A lone tyrosine stands among the leucines, isoleucines and methionines of a mostly helical site on the target, a STAS domain-containing protein from Glaciecola. The binder is a 93-residue minibinder.

Target sequence: MKPNPILKLPAELTISEVSEFKSEFIAYIDDNEEIILDGSEVNRIDTVGIQLLLSALMYVSKQKKSYIWHTPSSIIYQSVKQLGMKGFSF

Starting binder sequence: MSEEELEGLSPKEQRKVKRREFGAGFVYTIAAERGPEYEPDEELDKIKDPEKASVEEVKEIIKKAYEIAKEYGLKFGPSEENYNFVMELIDEQ

This is the structural model for those sequences.
């Protein structure tokens, strides 16, 4: 039995980090049927980082895959909660 | 808007402000990659302030930014799915 790898989000999800992490995130989603996210290190997110995250989770959904949070991020949760979004778990 | 100013608003008003900031982030990302040929400073101010721009004006600004991203094939340009999501959030105000 092989556990799926866990994708660890970077400490900062900002414009300086987004381009490189975007490629890693997409490749991870393409390569795995179960998406397991670790948000424990995230300590800063801006609107660019939220855009990346939502684009990636929509991509997961469009591929008819599921995702879970191994360790959620309270910073991401608070940022998204204030937007009033539904249909995504953070 | 600062976090302190935001906390002084009702939850409904906080949501409106945050959704506009999310839309501004969409435009900012495109402008940052495009560089000096697209400097939407006034548009960004309008997006962030409900008193300066209506929902319809904000949607038009975001649509134009997305068209610029598609035209120039930006490396970090947003996906159509992300664009649609941003537009839905703005429209739900």
């Amino acid at each position: 039995m092989k556990p799926n790898p866990i994708l660890k989000l970077p400490a900062e999800l900002t414009i300086s980090e987004v381009s490189e992490f975007k490629s890693e995130f997409i490749a991870y989603i393409d390569d795995n049927e179960e998406i397991i996210l670790d948000g424990s290190e995230v300590n800063r997110i801006d609107t660019v980082g939220i855009q990346l995250l939502l684009s990636a989770l929509m991509y997961v959904s469009k591929q008819k895959k599921s995702y879970i949070w191994h360790t959620p991020s309270s910073i991401i949760y608070q940022s998204v909660k204030q937007l009033g979004m539904k249909g995504f778990s953070f | 808007m600062s976090e302190e100013e935001l906390e002084g608003l009702s939850p409904k008003e906080q949501r409106k402000v945050k959704r506009r900031e999310f839309g501004a982030g969409f435009v900012y990302t495109i402008a940052a990659e495009r560089g000096p040929e697209y400097e939407p400073d006034e548009e960004l101010d309008k997006i962030k302030d409900p008193e300066k721009a209506s929902v319809e004006e904000v949607k038009e600004i975001i649509k134009k930014a997305y068209e610029i991203a598609k035209e120039y094939g930006l490396k970090f340009g947003p996906s159509e799915e992300n664009y649609n999501f941003v537009m839905e959030l703005i429209d739900e105000q």

Every structure and binding outcome here is a computed prediction, and none comes from an experiment. Each variant is made from the current lead, the best design up to that point, and compared with it. Replacements are always in the binder, and target residues are marked as such. The first lead is the starting design, which has no reliable placement on the target.

Problem. R19M+E81S+N82R changes Arg19 in binder helix 2 and two neighbors in helix 5, none with established contacts. Is binding better or worse than the current lead's?

Solution. Worse, by prediction. The variant has no reliable placement either, so contacts cannot explain the decline.

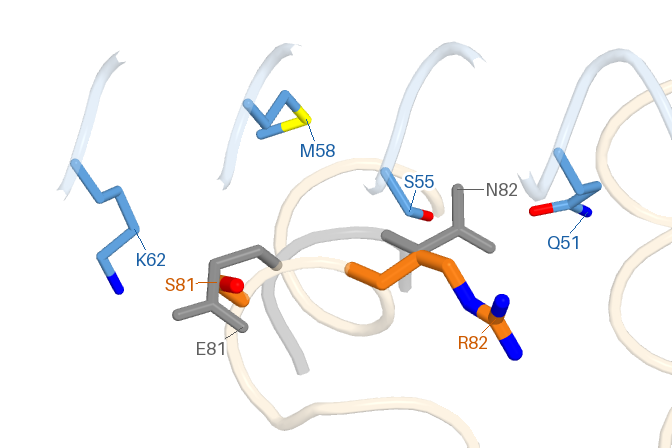
N82R and E81S near target Gln51, Ser55 and Met58, with old side chains gray, new ones orange and target residues blue. Dashes in these pictures mark polar contacts in a single prediction; the text follows the consensus of the predictions, so the two can differ.

Problem. Would G25E+Y28K, which puts charges in place of Gly25 and Tyr28 in helix 2, make the design bind any differently?

Solution. Yes, it is predicted to bind more weakly. Its position remains uncertain, and neither replacement can be singled out.

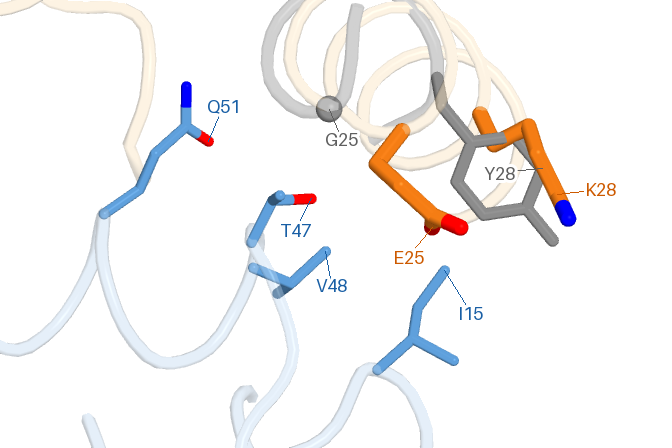
G25E and Y28K near target Ile15, Thr47, Val48 and Gln51.

Problem. F76M exchanges the rigid ring of loop residue Phe76 for a flexible hydrophobic chain. Does binding go down?

Solution. No, predicted binding goes up, and this becomes the current lead. The binder now settles into a definite position, with Met76 against target Lys22, Phe25, Ile26, Ser55, Ala56 and Tyr59 and a backbone hydrogen bond to that lysine. Methionine probably adapts to this pocket between helices more easily than a ring does.

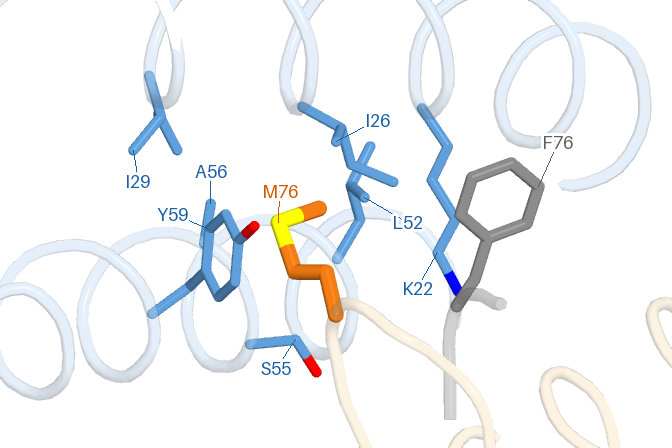
F76M among target Lys22, Ile26, Ala56 and Tyr59.

Problem. Arg15 in helix 2 rests against target Leu83 and Gly84. Loop residue Lys75 lies along target Ile26 and Tyr59 and forms a salt bridge with target Asp30. What is the net effect of R15L+K75E?

Solution. A large net loss in predicted binding, with no dependable placement. Glutamate would plausibly repel target Asp30, though losing Arg15 may also matter.

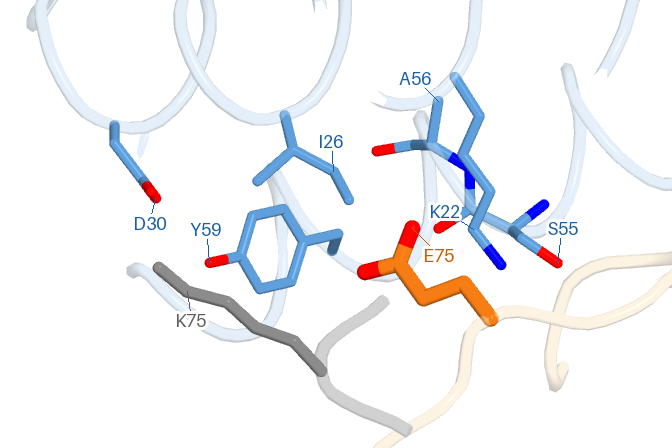
K75E near target Ile26, Asp30 and Tyr59.

Problem. Phe22 in helix 2 touches target Ile50, Gln51, Leu54, Leu83 and Met85, with a backbone hydrogen bond to the glutamine. Does F22L hurt binding?

Solution. Yes, modelled binding suffers, and the complex becomes uncertain. The smaller leucine may cover this hydrophobic patch too thinly, at least in this sequence background.

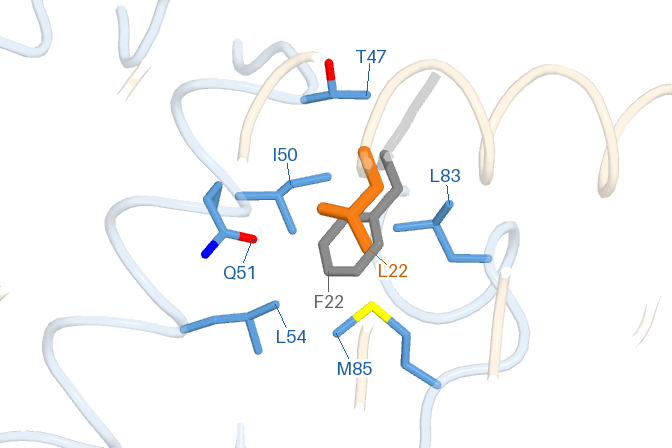
F22L beside target Ile50, Gln51, Leu54 and Met85.

Problem. F22L+P36E pairs that same replacement with one at Pro36, a loop residue without lasting target contact. Is binding better or worse?

Solution. Better, by prediction, and both replacements enter the current lead. Leu22 keeps target Ile50, Gln51 and Leu83, while Arg15 gains hydrogen bonds to the backbone of target Lys81 and Gln82. Since F22L alone loses ground, P36E makes the difference here. Glu36 has no steady partner on the target, so its effect is presumably indirect, perhaps through loop shape.

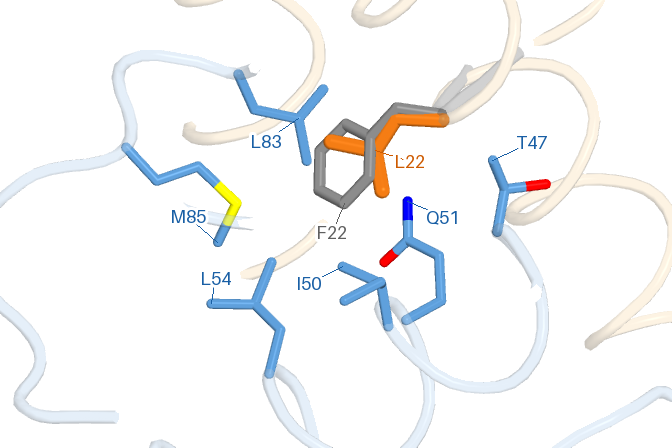
F22L beside target Ile50, Gln51 and Leu83.

Problem. In helix 2, Arg19 hydrogen-bonds to the backbone of target Leu83, and Glu21 makes a backbone hydrogen bond to target Thr47. Lys75 still pairs with target Asp30. Would R19L+E21K+K75T bind any differently?

Solution. Yes, far more weakly in the prediction, which no longer places the binder reliably. Leucine cannot supply arginine's side-chain hydrogen bond, nor threonine a salt bridge, so several losses may combine.

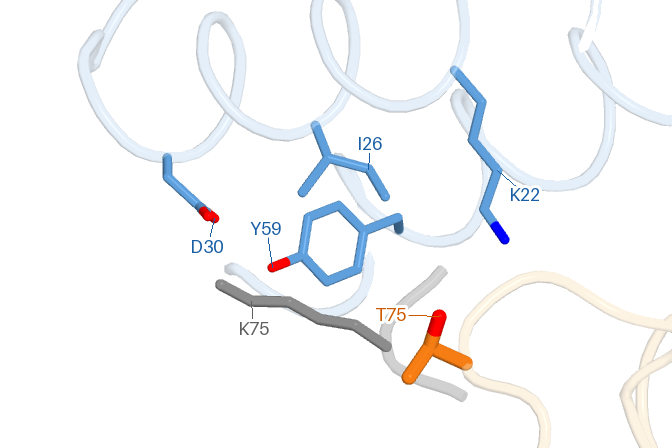
K75T near target Ile26, Asp30 and Tyr59.

Problem. In helix 2, Lys18 hydrogen-bonds to target Gln82 and touches target Leu83, while Phe26 leans on target Gln51. Met76 occupies its pocket. With K18N+F26T+M76N, does binding go down?

Solution. Yes, predicted binding drops sharply, and no clear arrangement survives. All the new side chains are shorter and polar. Asparagine in the greasy pocket is a likely cost, but it is not tested alone.

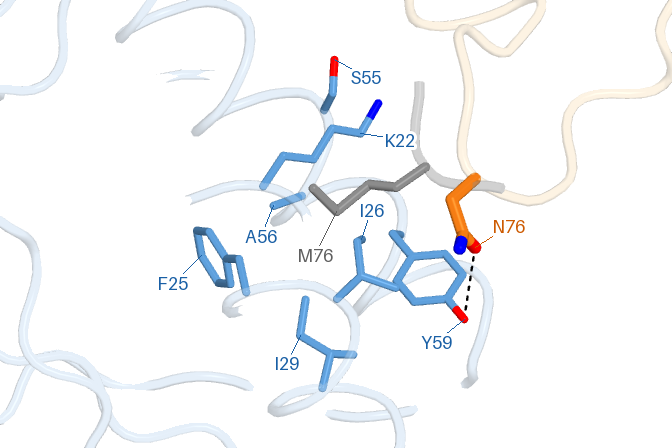
M76N among target Phe25, Ile26, Ala56 and Tyr59.

Problem. Leu22 sits against target Ile50, Gln51 and Leu83. Ala32 in helix 2 grazes target Ser19, and Val86 in helix 5 grazes target Gln51. What is the net effect of L22R+A32R+V86I?

Solution. A large computed loss, leaving the binder's position unresolved. Forcing a charge into the largely hydrophobic surroundings of position 22 is a plausible cause, though the other replacements may contribute.

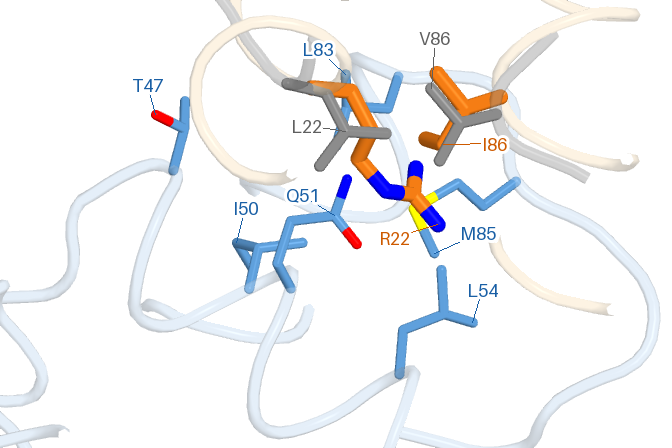
L22R and V86I near target Ile50, Gln51, Leu54 and Leu83.

Problem. M76L puts a branched hydrophobic residue where Met76 meets target Phe25, Ile26, Ala56 and their neighbors. Does it hurt binding?

Solution. Yes, predicted binding suffers. Leu76 stays in the pocket and reaches target Leu52, but loses target Ser55 and the backbone hydrogen bond to target Lys22. Lys75 also slips off target Tyr59. Despite some gains elsewhere, the branched shape seems to seat the loop less well, suggesting that hydrophobicity alone is insufficient.

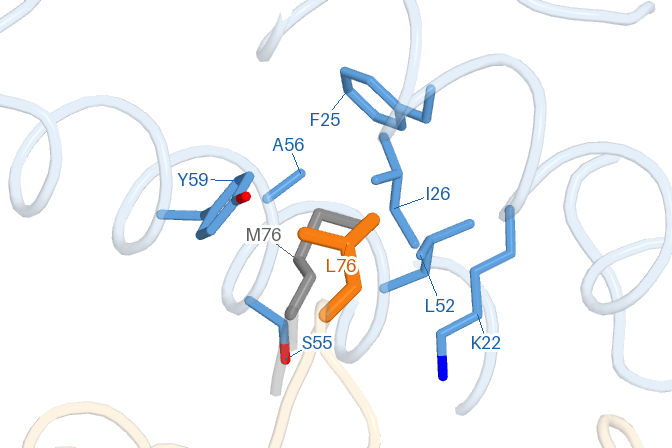
M76L among target Lys22, Phe25, Leu52 and Tyr59.

Problem. Loop residue Tyr38 touches target Ile15, Glu56 in helix 4 has no regular target contact, and Lys75 pairs with target Asp30. Does Y38G+E56K+K75E bind better or worse?

Solution. Far worse, by prediction, with no trustworthy placement. A second setback involving K75E supports the idea of charge repulsion, although removing the Tyr38 ring could also be costly.

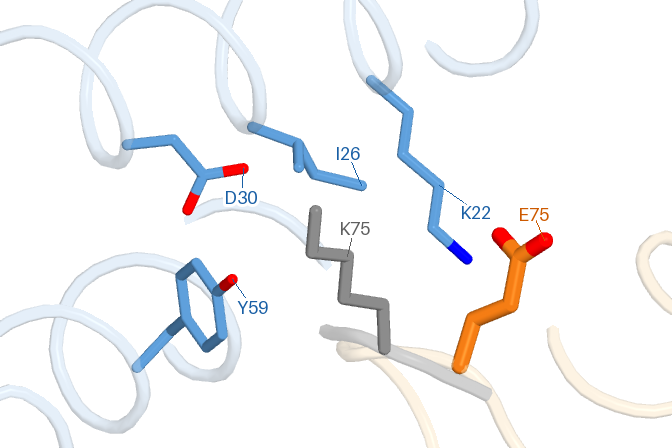
K75E beside target Lys22, Ile26, Asp30 and Tyr59.

Problem. Arg15 hydrogen-bonds to the target backbone at Lys81 and Gln82, Arg19 does so at target Leu83, and Lys75 holds its salt bridge. Would R15Y+R19Q+K75E bind any differently?

Solution. Yes, it is expected to bind much more weakly, and the complex is poorly defined. The variant removes positive charge at two separate parts of the interface, probably loosening both.

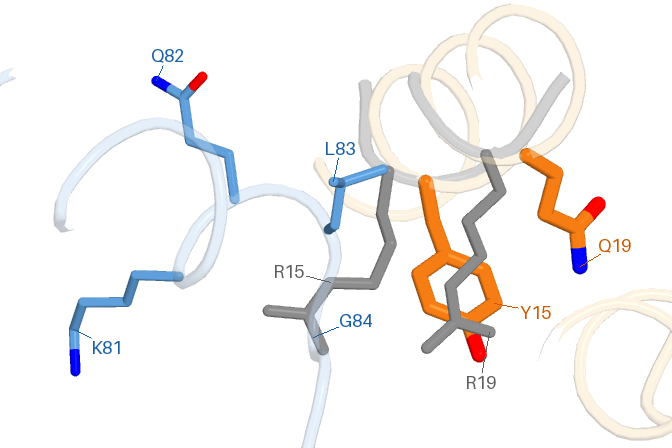
R15Y and R19Q near target Lys81, Gln82, Leu83 and Gly84.

Problem. R19K keeps the positive charge on the residue that hydrogen-bonds to the backbone of target Leu83. Does binding go down?

Solution. Yes, computed binding drops steeply, and the binder loses its defined position. This single replacement shows that charge is not enough. Arginine's longer reach and flat array of hydrogen-bond donors probably suit the backbone carbonyl in a way lysine cannot match.

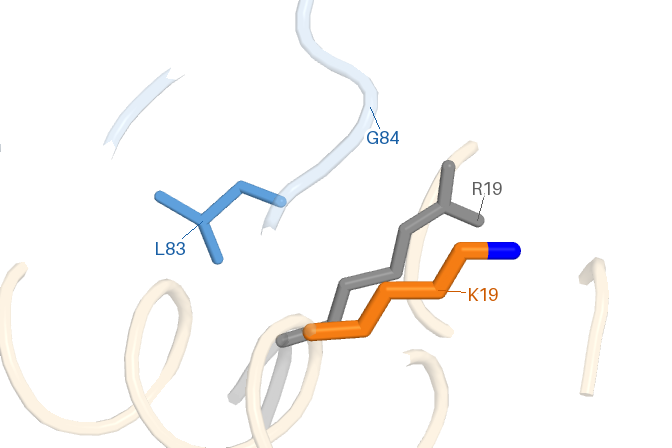
R19K beside target Leu83 and Gly84.

Problem. R19L+A32D+L89D changes that arginine, Ala32 near target Ser19, and Leu89 in helix 5, which brushes target Leu83, Gly84 and Met85. What is the net effect?

Solution. A large net loss is predicted, without a credible placement. Losing Arg19 might suffice, given the lysine result, so little can be concluded about either aspartate.

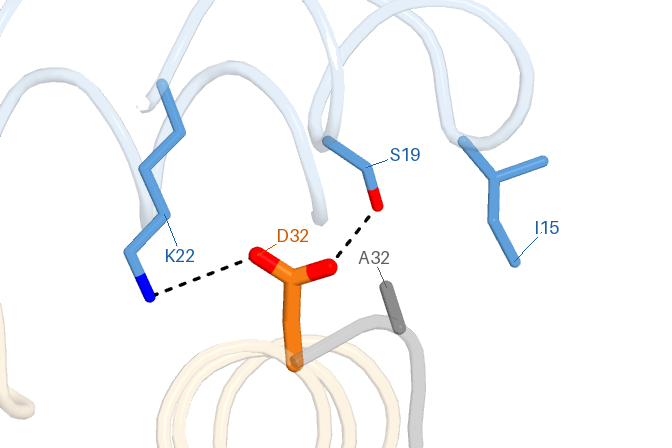
A32D near target Ile15, Ser19 and Lys22.

Problem. Glu21 contacts target Thr47, Arg34 in helix 2 has no stable target partner, and Asn82 in helix 5 rests on target Ser55 and Met58. Does E21R+R34K+N82E hurt binding?

Solution. No, it is predicted to help, and the variant becomes the current lead. Glu82 hydrogen-bonds to target Gln51 and Ser55 while lying against target Leu54 and Met58. Arg21 still touches target Thr47 but lacks the former hydrogen bond, and Lys34 stays unengaged. Elsewhere, Thr29 gains a hydrogen bond to target Lys22, and Leu22 loses its bond to target Gln51. Glutamate's extra reach is an attractive explanation, though no variant isolates it.

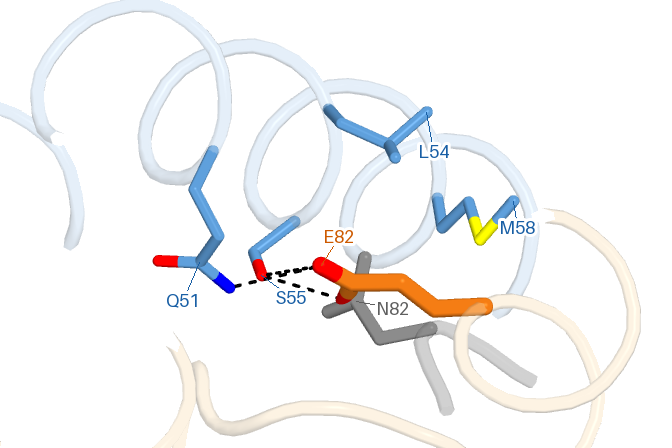
N82E among target Gln51, Leu54, Ser55 and Met58.

Problem. In helix 2, Lys18 hydrogen-bonds to target Gln82, Ile30 makes no persistent target contact, and Ala32 now rests on target Ser19. Does K18R+I30V+A32M bind better or worse?

Solution. Better, as modelled, and all three pass into the current lead. Met32 reaches target Ile15, Arg18 lies against target Gln82 without the hydrogen bond, and Val30 remains uninvolved. Leu22 regains its backbone bond to target Gln51, while Arg15 loses its bond to target Gln82. The new hydrophobic contact may help, but the gain belongs to the set.

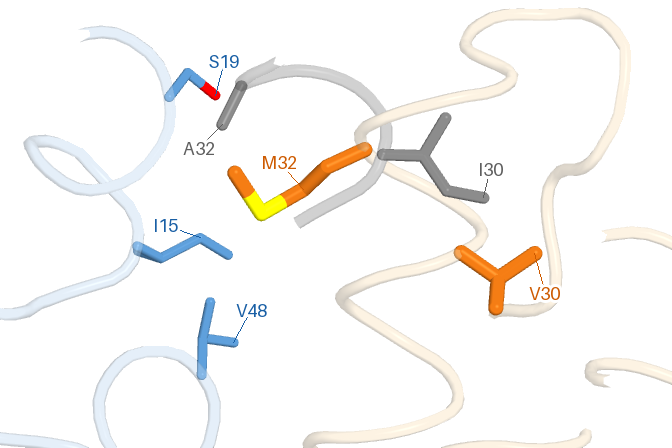
A32M and I30V near target Ile15, Ser19 and Val48.

Problem. Gly25 in helix 2 skims target Thr47, Val48 and Gln51. In helix 5, Glu82 hydrogen-bonds to target Ser55, and Phe85 nestles among target Leu54, Met58, Met85 and Phe88. Would G25P+E82I+F85W bind any differently?

Solution. Yes, far more weakly by prediction. Pro25 presses closer to the same neighbors, Ile82 touches target Gln51, Leu54 and Met58 without a hydrogen bond, and Trp85 retains only target Met85. A new salt bridge from Glu81 to target Lys62 does not compensate. Tryptophan may be too bulky, and proline may strain the helix.

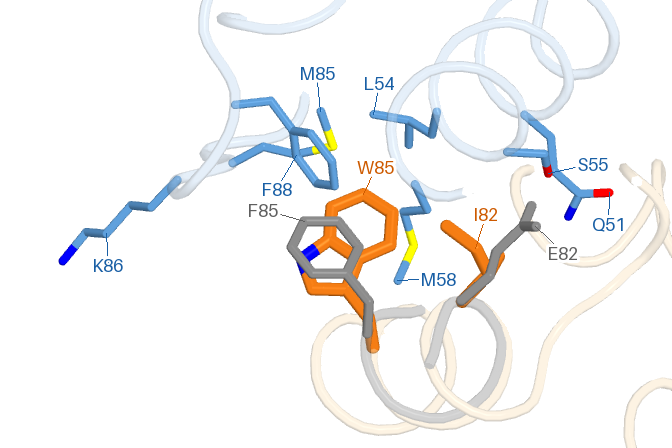
F85W and E82I near target Leu54, Ser55, Met58, Met85 and Phe88.

Problem. Arg21 now makes only glancing contact with target Thr47. With R21T, does binding go down?

Solution. Yes, predicted binding drops. Thr21 makes the same faint contact, and Arg15 even recovers its hydrogen bond to the backbone of target Gln82, so the contacts do not explain this. Threonine's lower preference for helices is one possibility.

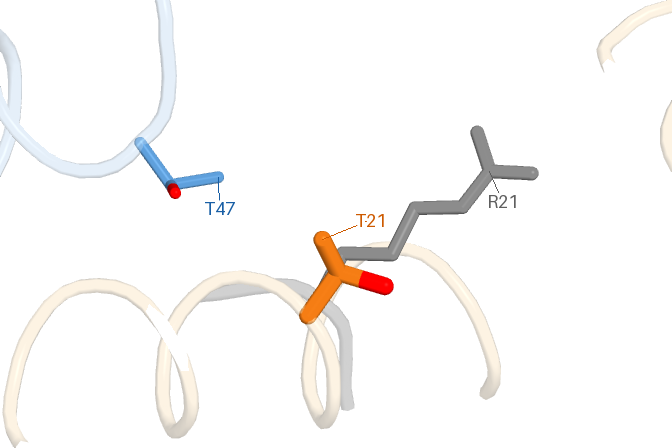
R21T beside target Thr47.

Problem. M76Y introduces a phenol ring where methionine fills the pocket lined by target Phe25, Ile26, Ala56 and Tyr59. What is the net effect?

Solution. A large loss in predicted binding. Tyr76 keeps only its contact and backbone hydrogen bond with target Lys22, and Lys75 loses target Ile26, Asp30 and Tyr59. The ring apparently fails to fit and displaces its neighbor, consistent with phenylalanine's poorer showing here.

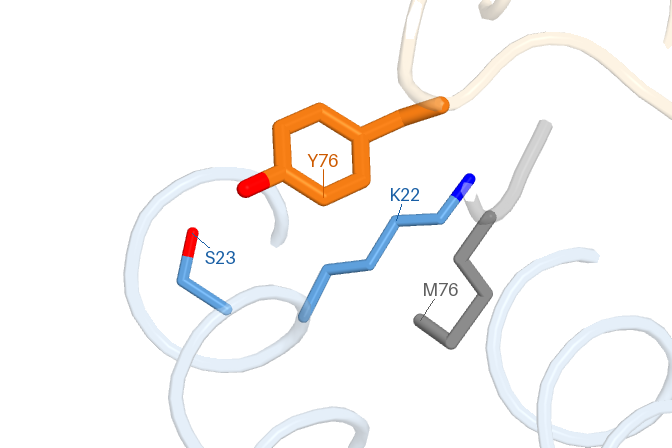
M76Y near target Lys22 and Ser23.

The best design overall is the lead produced by K18R+I30V+A32M, which also carries F76M, F22L+P36E and E21R+R34K+N82E. It is predicted to bind far better than the starting design, through a confidently modelled interface.

Final binder sequence: MSEEELEGLSPKEQRKVRRRRLGAGFVYTVAMEKGEEYEPDEELDKIKDPEKASVEEVKEIIKKAYEIAKEYGLKMGPSEEEYNFVMELIDEQ

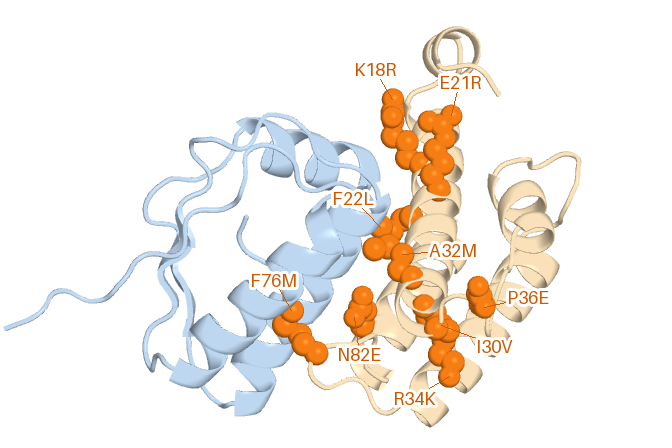
The whole final complex, with the target pale blue, the binder pale orange and side chains that differ from the start as orange spheres.

Against this target, the predictions favor methionine at binder position 76, in the pocket around target Phe25, Ile26, Ala56 and Tyr59, and arginine at position 19, reaching the backbone of target Leu83. Single replacements support both choices. They also favor arginine over threonine at position 21, for reasons the contacts leave open.

With less certainty, because these positions change in groups, the predictions favor Lys75 opposite target Asp30, Arg15 beside target Leu83 and Gly84, Glu82 bonding to target Ser55, and Met32 against target Ile15. The hydrophobic surface is covered by Phe85, near target Leu54, Met58 and Phe88, and by a nonpolar residue at position 22, where leucine is favored only alongside Glu36.

The predictions disfavor rings or branching at position 76 and even lysine at position 19. Variants with an acid at 75, a charge at 22, or proline at 25 together with isoleucine at 82 and tryptophan at 85 are also predicted to bind much more weakly.